The target was a CENP-V/GFA domain-containing protein with the sequence: MSQASPVYQGSCLCQGIRYEIKGDIGDIIQCHCQRCRKANGTAFATNAPINSTDFKITQGEDLVKKFAVNGVYRWFCSECGSPLISSRDAQPELYRLRIGTLDTPLDQKPTMHIFAASKAEWESICDNLPQYDERP

The starting minibinder had the sequence: GRGRNRSKLSDEQLEAKYRALIERMRAEPSPVRQADLMADFLEDLDKDDYENYLPRVKEAMAAQ

Predicted complex (target, then binder):
């Protein structure tokens, strides 16, 4: 049984930013809040928590831009717009990874929908995962 | 996050939301989930309300 921490690699659309995660990726959550929908331009964001100390930008750190609202930061590529992570002053030990930017295969499935009360009216959730109006 | 583009709450509605947050937070045993609740509340505020409520939220967090 291996004791080595898993290593994941990811990148933005233009490949200008590359990152590495040396550690576990937590439960995958689909967040339907309006902030996630606007920040990603999607019906929901697919995120998972990671320890901030496990995350490292390995290329293109100068391309990373952060949009800040009230102590919440959304990091994205200034060249191509790809959203990468969100971070919070209230919880500096955790980042929320946009798992769609992973290049390494991930053998995990989404576990729940949060902020389902804010779901877009044009979307239908068709899986059987738990749905929470805000949070469990 | 809210369904329709965020509507500005009245001062009374916002204060009620804050009181509900504090009650929810005090019932929540997980510090991680407490931080989630606080960050959600703060992120939705406009600038003036954020500056008004941030010290109150920090004080409530420290009382944990």
């Amino acid at each position: 049984m291996s004791q080595a921490s898993p290593v994941y690699q990811g990148s933005c659309l233009c490949q200008g930013i590359r990152y590495e995660i040396k550690g576990d990726i937590g439960d995958i959550i689909q967040c339907h809040c309006q902030r996630c929908r606007k920040a990603n331009g999607t019906a929901f964001a697919t995120n998972a928590p990671i320890n901030s100390t496990d995350f490292k930008i390995t290329q293109g750190e100068d391309l990373v831009k952060k949009f800040a609202v009230n102590g919440v930061y959304r990091w994205f590529c200034s060249e191509c717009g790809s959203p990468l992570i969100s971070s919070r002053d209230a919880q500096p030990e955790l980042y929320r990874l946009r798992i769609g930017t992973l290049d390494t295969p991930l053998d995990q499935k989404p576990t729940m929908h949060i902020f389902a009360a804010s779901k877009a009216e044009w979307e239908s959730i068709c899986d059987n995962l738990p749905q929470y109006d805000e949070r469990p | 996050g809210r369904g329709r583009n965020r509507s500005k709450l009245s001062d009374e509605q916002l204060e009620a939301k804050y009181r509900a947050l504090i009650e929810r937070m005090r019932a929540e045993p997980s510090p991680v989930r407490q931080a989630d609740l606080m960050a959600d509340f703060l992120e939705d505020l406009d600038k003036d309300d954020y500056e008004n409520y941030l010290p109150r939220v920090k004080e409530a967090m420290a009382a944990q």

All structures and effects on binding were predicted by computer, not measured.

The first variant was D44Q+Y50E+M61Q. In the starting binder, Asp44 formed a salt bridge with target Arg35, Tyr50 rested against target Asn70, and Met61 grazed target Ala90. Predicted affinity fell sharply, and the starting sequence remained the working design. No reliable binding arrangement emerged. Losing both a charge pair and an aromatic contact may explain this, but the replacements could not be judged separately.

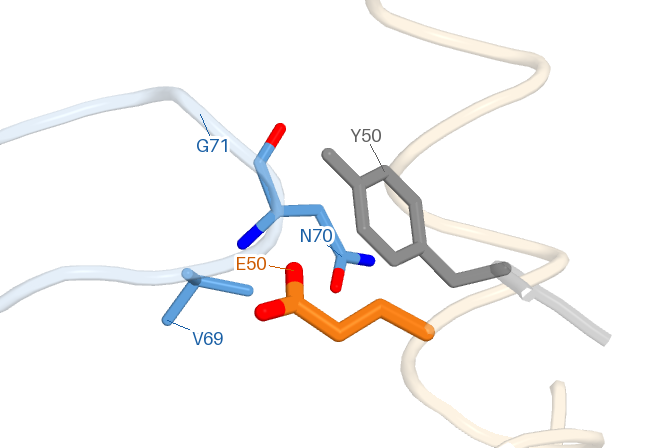
Y50E laid onto the earlier design's pose near target Val69, Asn70 and Gly71, with the old side chain gray, the new one orange and target residues blue. In every panel, a dashed line is a polar contact in that particular model; a bond that most other predictions lack is treated as absent in the text.

G3D replaced a binder loop glycine that brushed target Gln34. Predicted affinity was essentially unchanged, so glycine stayed. Asp3 only skimmed target Lys38, probably too lightly for the opposite charges to matter. A salt bridge also appeared between binder Arg24 and target Glu134, without evident benefit.

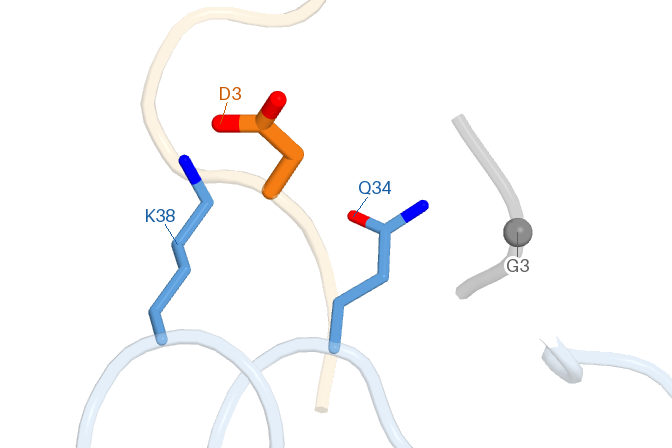
G3D near target Gln34 and Lys38, with the old binder laid onto the new pose.

R33W+Q34R altered neighbors in the binder's second helix, neither of which had a consistent target contact. The variant was a better predicted binder and became the working design. Trp33 lay against target Pro136, while Arg34 found no steady partner. Aromatic rings pack well on proline, making tryptophan the likelier contributor, although it was not tested alone.

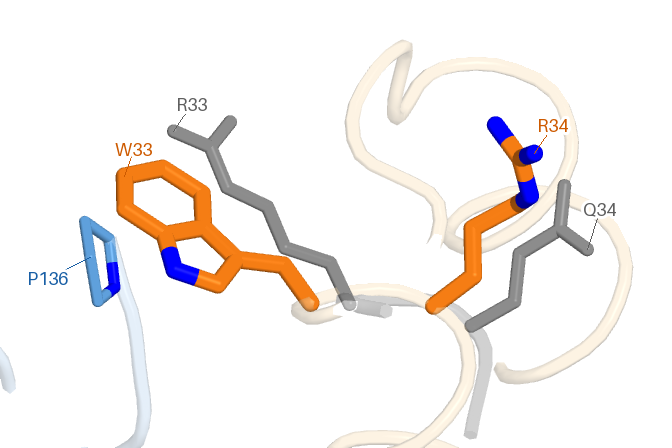
R33W+Q34R with target Pro136.

In L37F+Y50N, the binder gave up Leu37, which leaned on target Arg135 from the second helix, and Tyr50, which met target Asn70 from the third. Predicted affinity fell steeply, and neither replacement was kept. The variant could not be placed on the target with confidence. This was another large loss involving Tyr50, suggesting that its ring mattered, though the bulkier Phe37 could also have been responsible.

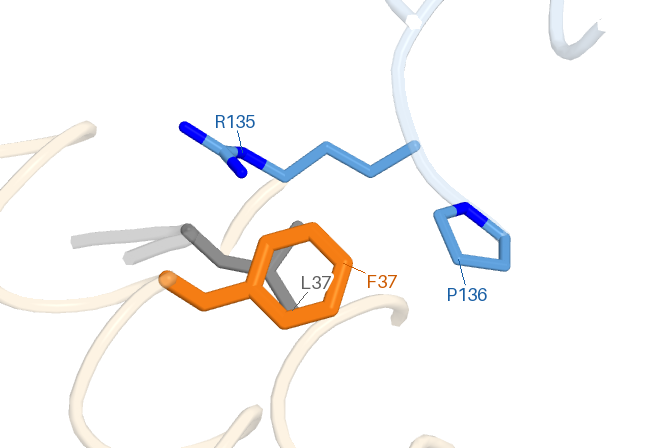
L37F laid onto the earlier design's pose, beside target Arg135 and Pro136.

A39E+E43F changed the second helix. Binder Ala39 touched target Arg88, while Glu43 packed against target Arg35, Val69 and Val72, formed salt bridges with Arg35 and Arg74, and made a backbone hydrogen bond to Asn70. The result was a poorer predicted binder, which was set aside. Phe43 kept the hydrogen bond and some packing but no salt bridges. Glu39 reached target Val72 and paired with Arg88 and Arg96, while binder Asp36 lost its bridge to Arg88. The new charge pairs apparently did not repay those lost.

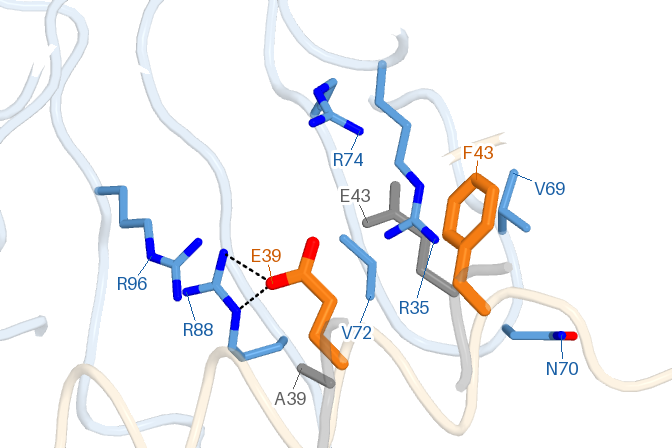
A39E+E43F among target Arg35, Val69, Asn70, Val72, Arg74, Arg88 and Arg96.

V32M lengthened a side chain near the start of the second helix, where valine contacted target Leu94. Predicted affinity rose, and the replacement joined the working design. Met32 kept that contact and also reached target Pro49. Its flexible, nonpolar chain probably covered this hydrophobic patch more fully than the short, branched valine.

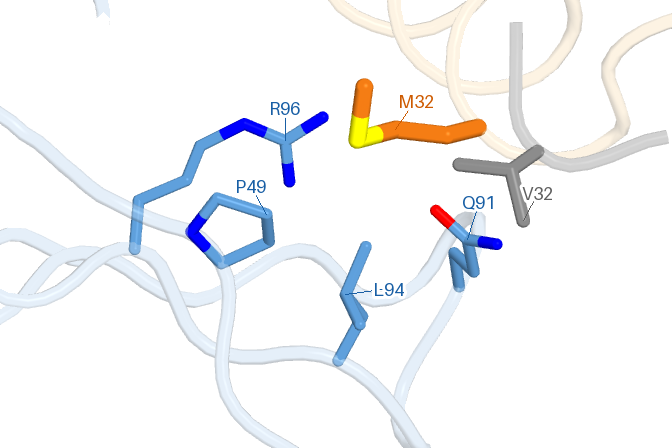
V32M with target Pro49, Gln91, Leu94 and Arg96.

Q13E added a negative charge to the binder's first helix, where Gln13 had no lasting target contact. Predicted affinity held about level, and the working design stayed as it was. Glu13 also lay away from the target, which likely explained the indifference.

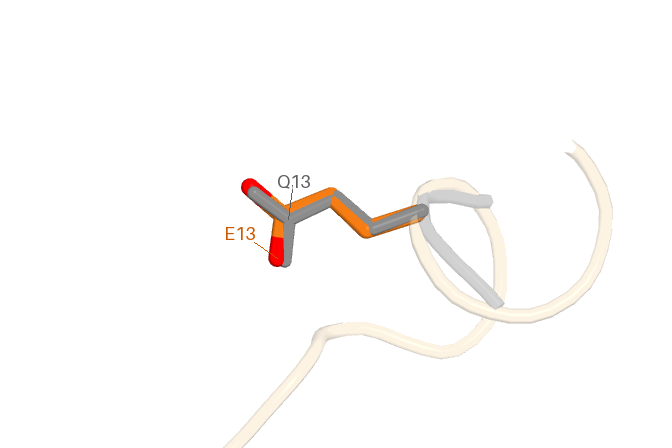
Q13E, with no target residue close enough to be drawn.

Q13E+A39S+V57I combined that replacement with changes in the second and third helices. Of the original binder residues, only Ala39 steadily touched the target, at Arg88. This variant was a better predicted binder, and all three replacements were carried forward. Ser39 still rested on Arg88, Glu13 and Ile57 had no steady target partners, and binder Glu43 lost its packing against target Val69. These contacts did not explain the gain, though the earlier neutral result for Q13E pointed toward Ser39, Ile57 or the combination.

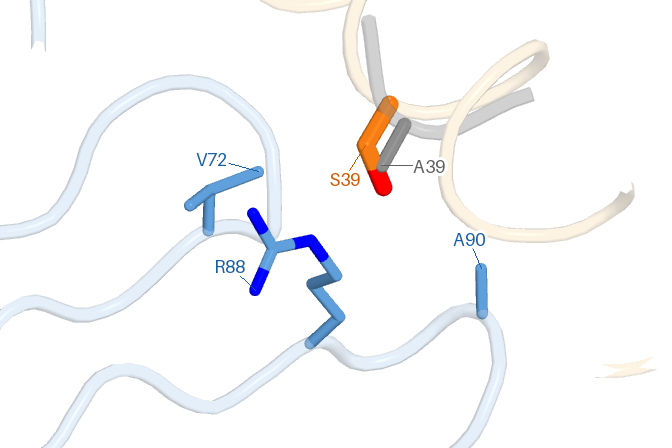
A39S with target Val72, Arg88 and Ala90.

R24W+P31T+E43W spanned the first two helices. Binder Arg24 paired with target Glu134 while lying near the like-charged Arg135, and Pro31 grazed target Gln91. Glu43 bridged to target Arg35 and Arg74 and also touched Val72. Predicted affinity fell markedly, and the variant was dropped. Thr31 hydrogen-bonded to Gln91, but Trp24 had no steady contact. Trp43 lay against target Arg35, Val69 and Val72, with a backbone hydrogen bond to Asn70. As with Phe43, aromatic packing seemed a poor substitute for charge pairing, although losing Arg24 may have contributed.

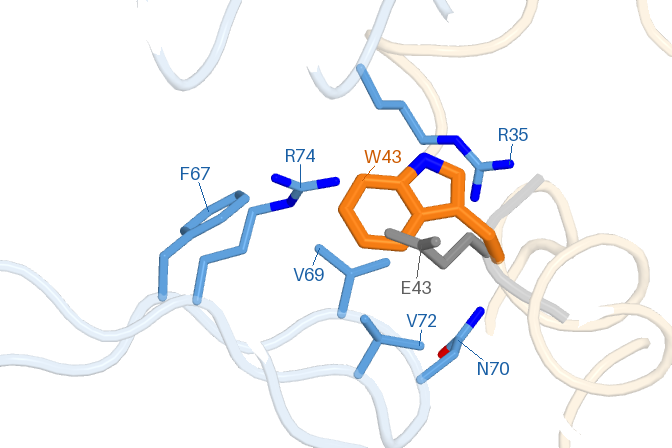
E43W among target Arg35, Phe67, Val69, Asn70, Val72 and Arg74.

D40Y+D44H replaced second-helix aspartates that both formed salt bridges with target Arg35; Asp40 also paired with target Arg135. This was a far poorer predicted binder and was not retained. No dependable complex was obtained, plausibly because neither new ring supplied the negative charge that complemented those arginines.

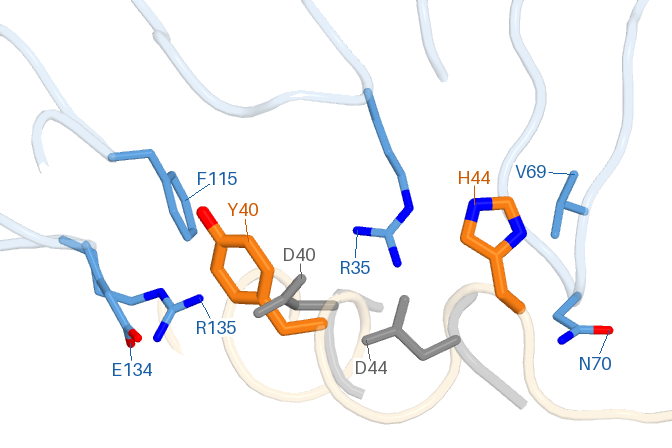
D40Y+D44H laid onto the earlier design's pose, near target Arg35, Asn70, Phe115 and Arg135.

A35E placed an acid where binder Ala35, in the second helix, sat against the target loop residues Ala90 and Gln91. Predicted affinity fell, so alanine stayed. Glu35 preserved those contacts and even added salt bridges with target Arg88 and Arg96. The cost of fitting a larger group here and stripping away its water may have outweighed the attraction.

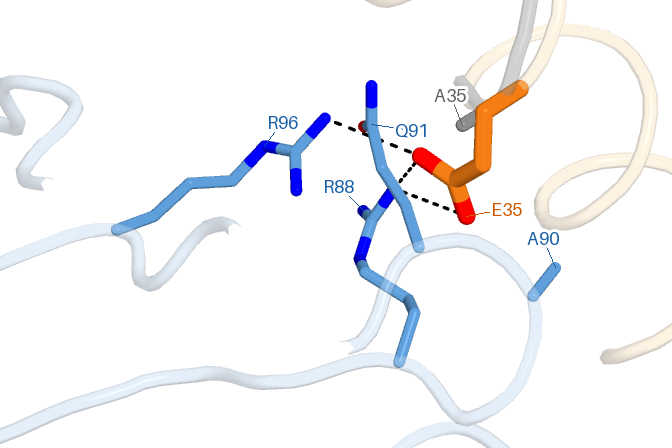
A35E with target Arg88, Ala90, Gln91 and Arg96.

R2A+D36M+L37F changed a binder loop arginine with no steady contact, along with Asp36 and Leu37, which met target Arg135 through a salt bridge and packing, respectively. A large fall in predicted affinity left the working design unchanged. Ala2 brushed target Gln34, Met36 lay on target Arg96, and Phe37 remained against Arg135. Binder Glu28 gained a bridge to Arg135, but those from positions 36 and 40 vanished. Disrupting this acidic cluster was a plausible cause, though Phe37 had also appeared in an earlier large loss.

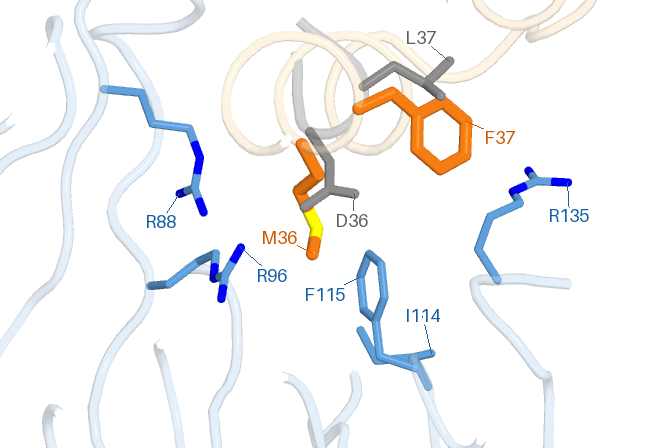
D36M+L37F with target Arg88, Arg96, Ile114, Phe115 and Arg135.

A35V put a branched, nonpolar residue in place of the binder alanine beside target Ala90 and Gln91. It gave a poorer predicted binder and was discarded. Val35 touched target Arg88 and Gln91, but both it and binder Met38 lost Ala90. Binder Arg24 traded its bridge to target Glu134 for a hydrogen bond to the Pro136 backbone, while Met32 and Trp33 gained packing. Since glutamate had also lowered predicted affinity, position 35 seemed to favor a small residue.

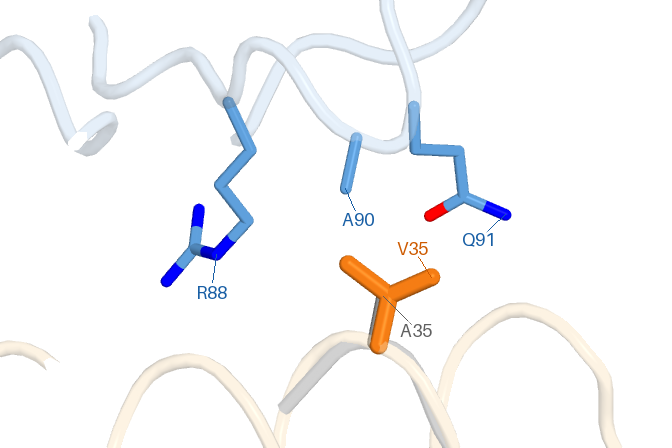
A35V with target Arg88, Ala90 and Gln91.

L42S replaced a second-helix leucine whose backbone hydrogen-bonded to target Asn70. Predicted affinity scarcely moved, and leucine was retained. Ser42 made the same bond, and small shifts elsewhere included a hydrogen bond from binder Ser39 to target Arg88. The position probably tolerated the change because its contact came from the main chain.

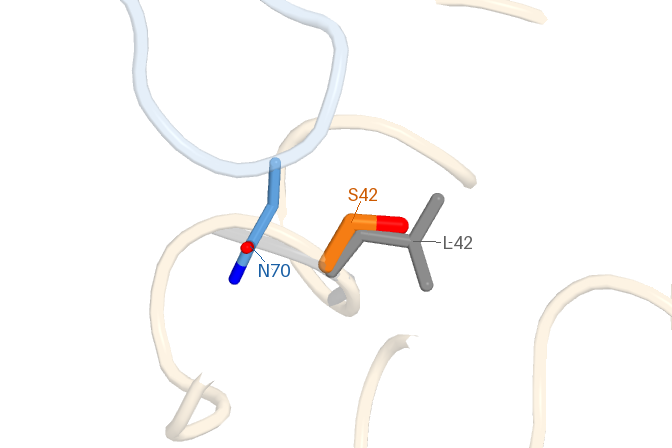
L42S with target Asn70.

D40W exchanged only the binder aspartate that bridged target Arg35 and Arg135. Predicted affinity fell, and Asp40 stayed. Trp40 packed against target Phe115 but could form no salt bridges, suggesting that charge was worth more here than aromatic contact, in keeping with the earlier variant containing Tyr40.

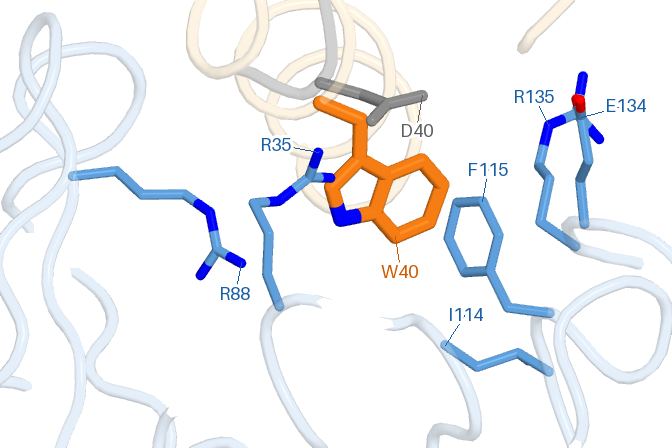
D40W among target Arg35, Arg88, Ile114, Phe115, Glu134 and Arg135.

M32I+W33R replaced binder Met32, which covered target Pro49 and Leu94, and Trp33, which by then nestled among target Ile29, Ile114, Arg135 and Pro136. The variant was a much poorer predicted binder and was rejected. Ile32 kept Leu94 and made a backbone hydrogen bond to target Gln91 but missed Pro49, while Arg33 merely grazed Pro136. Binder Leu37 and Met38 also lost their packing. Reduced hydrophobic coverage was the likely cause, mirroring the earlier gains at these positions.

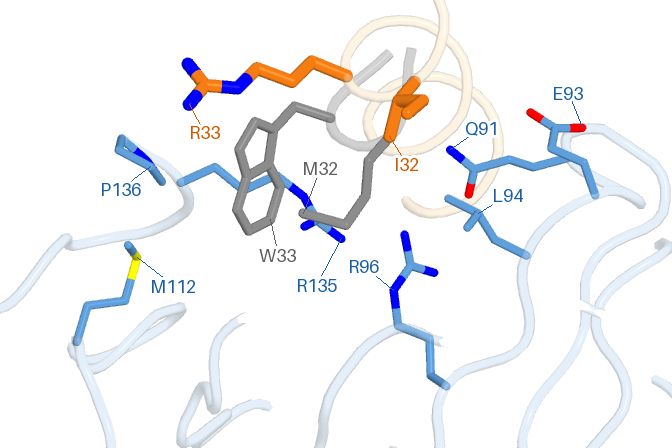
M32I+W33R with target Gln91, Leu94, Arg96, Met112, Arg135 and Pro136.

The best design overall carried Q13E+V32M+R33W+Q34R+A39S+V57I and was a far better predicted binder than the start, with a confidently modelled interface. Its sequence was: GRGRNRSKLSDEELEAKYRALIERMRAEPSPMWRADLMSDFLEDLDKDDYENYLPRIKEAMAAQ

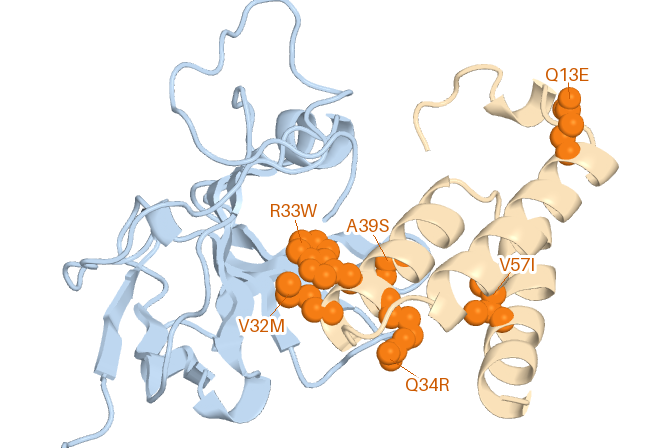
The whole final complex, with the target pale blue, the binder pale orange and side chains that differ from the start as orange spheres.

Against this target, the predictions favored a binder whose second helix combined hydrophobic packing with a row of acids. A long, flexible methionine suited position 32, against target Pro49 and Leu94, and a large aromatic appeared to suit position 33, near target Ile29, Ile114 and Pro136. Binder Asp36, Asp40, Glu43 and Asp44 complemented target Arg35, Arg74 and Arg135, although only Asp40 was tested alone. Small residues fared best at positions 35 and 39: alanine at the former, and serine or alanine at the latter. Binder Leu37 and Tyr50 seemed worth preserving, on the evidence of combined replacements, whereas position 42 bonded through its backbone and tolerated serine. The predictions disfavored trading the interface acids for aromatic or other uncharged residues, giving up the packing at positions 32 and 33, and enlarging Ala35, even when doing so added salt bridges.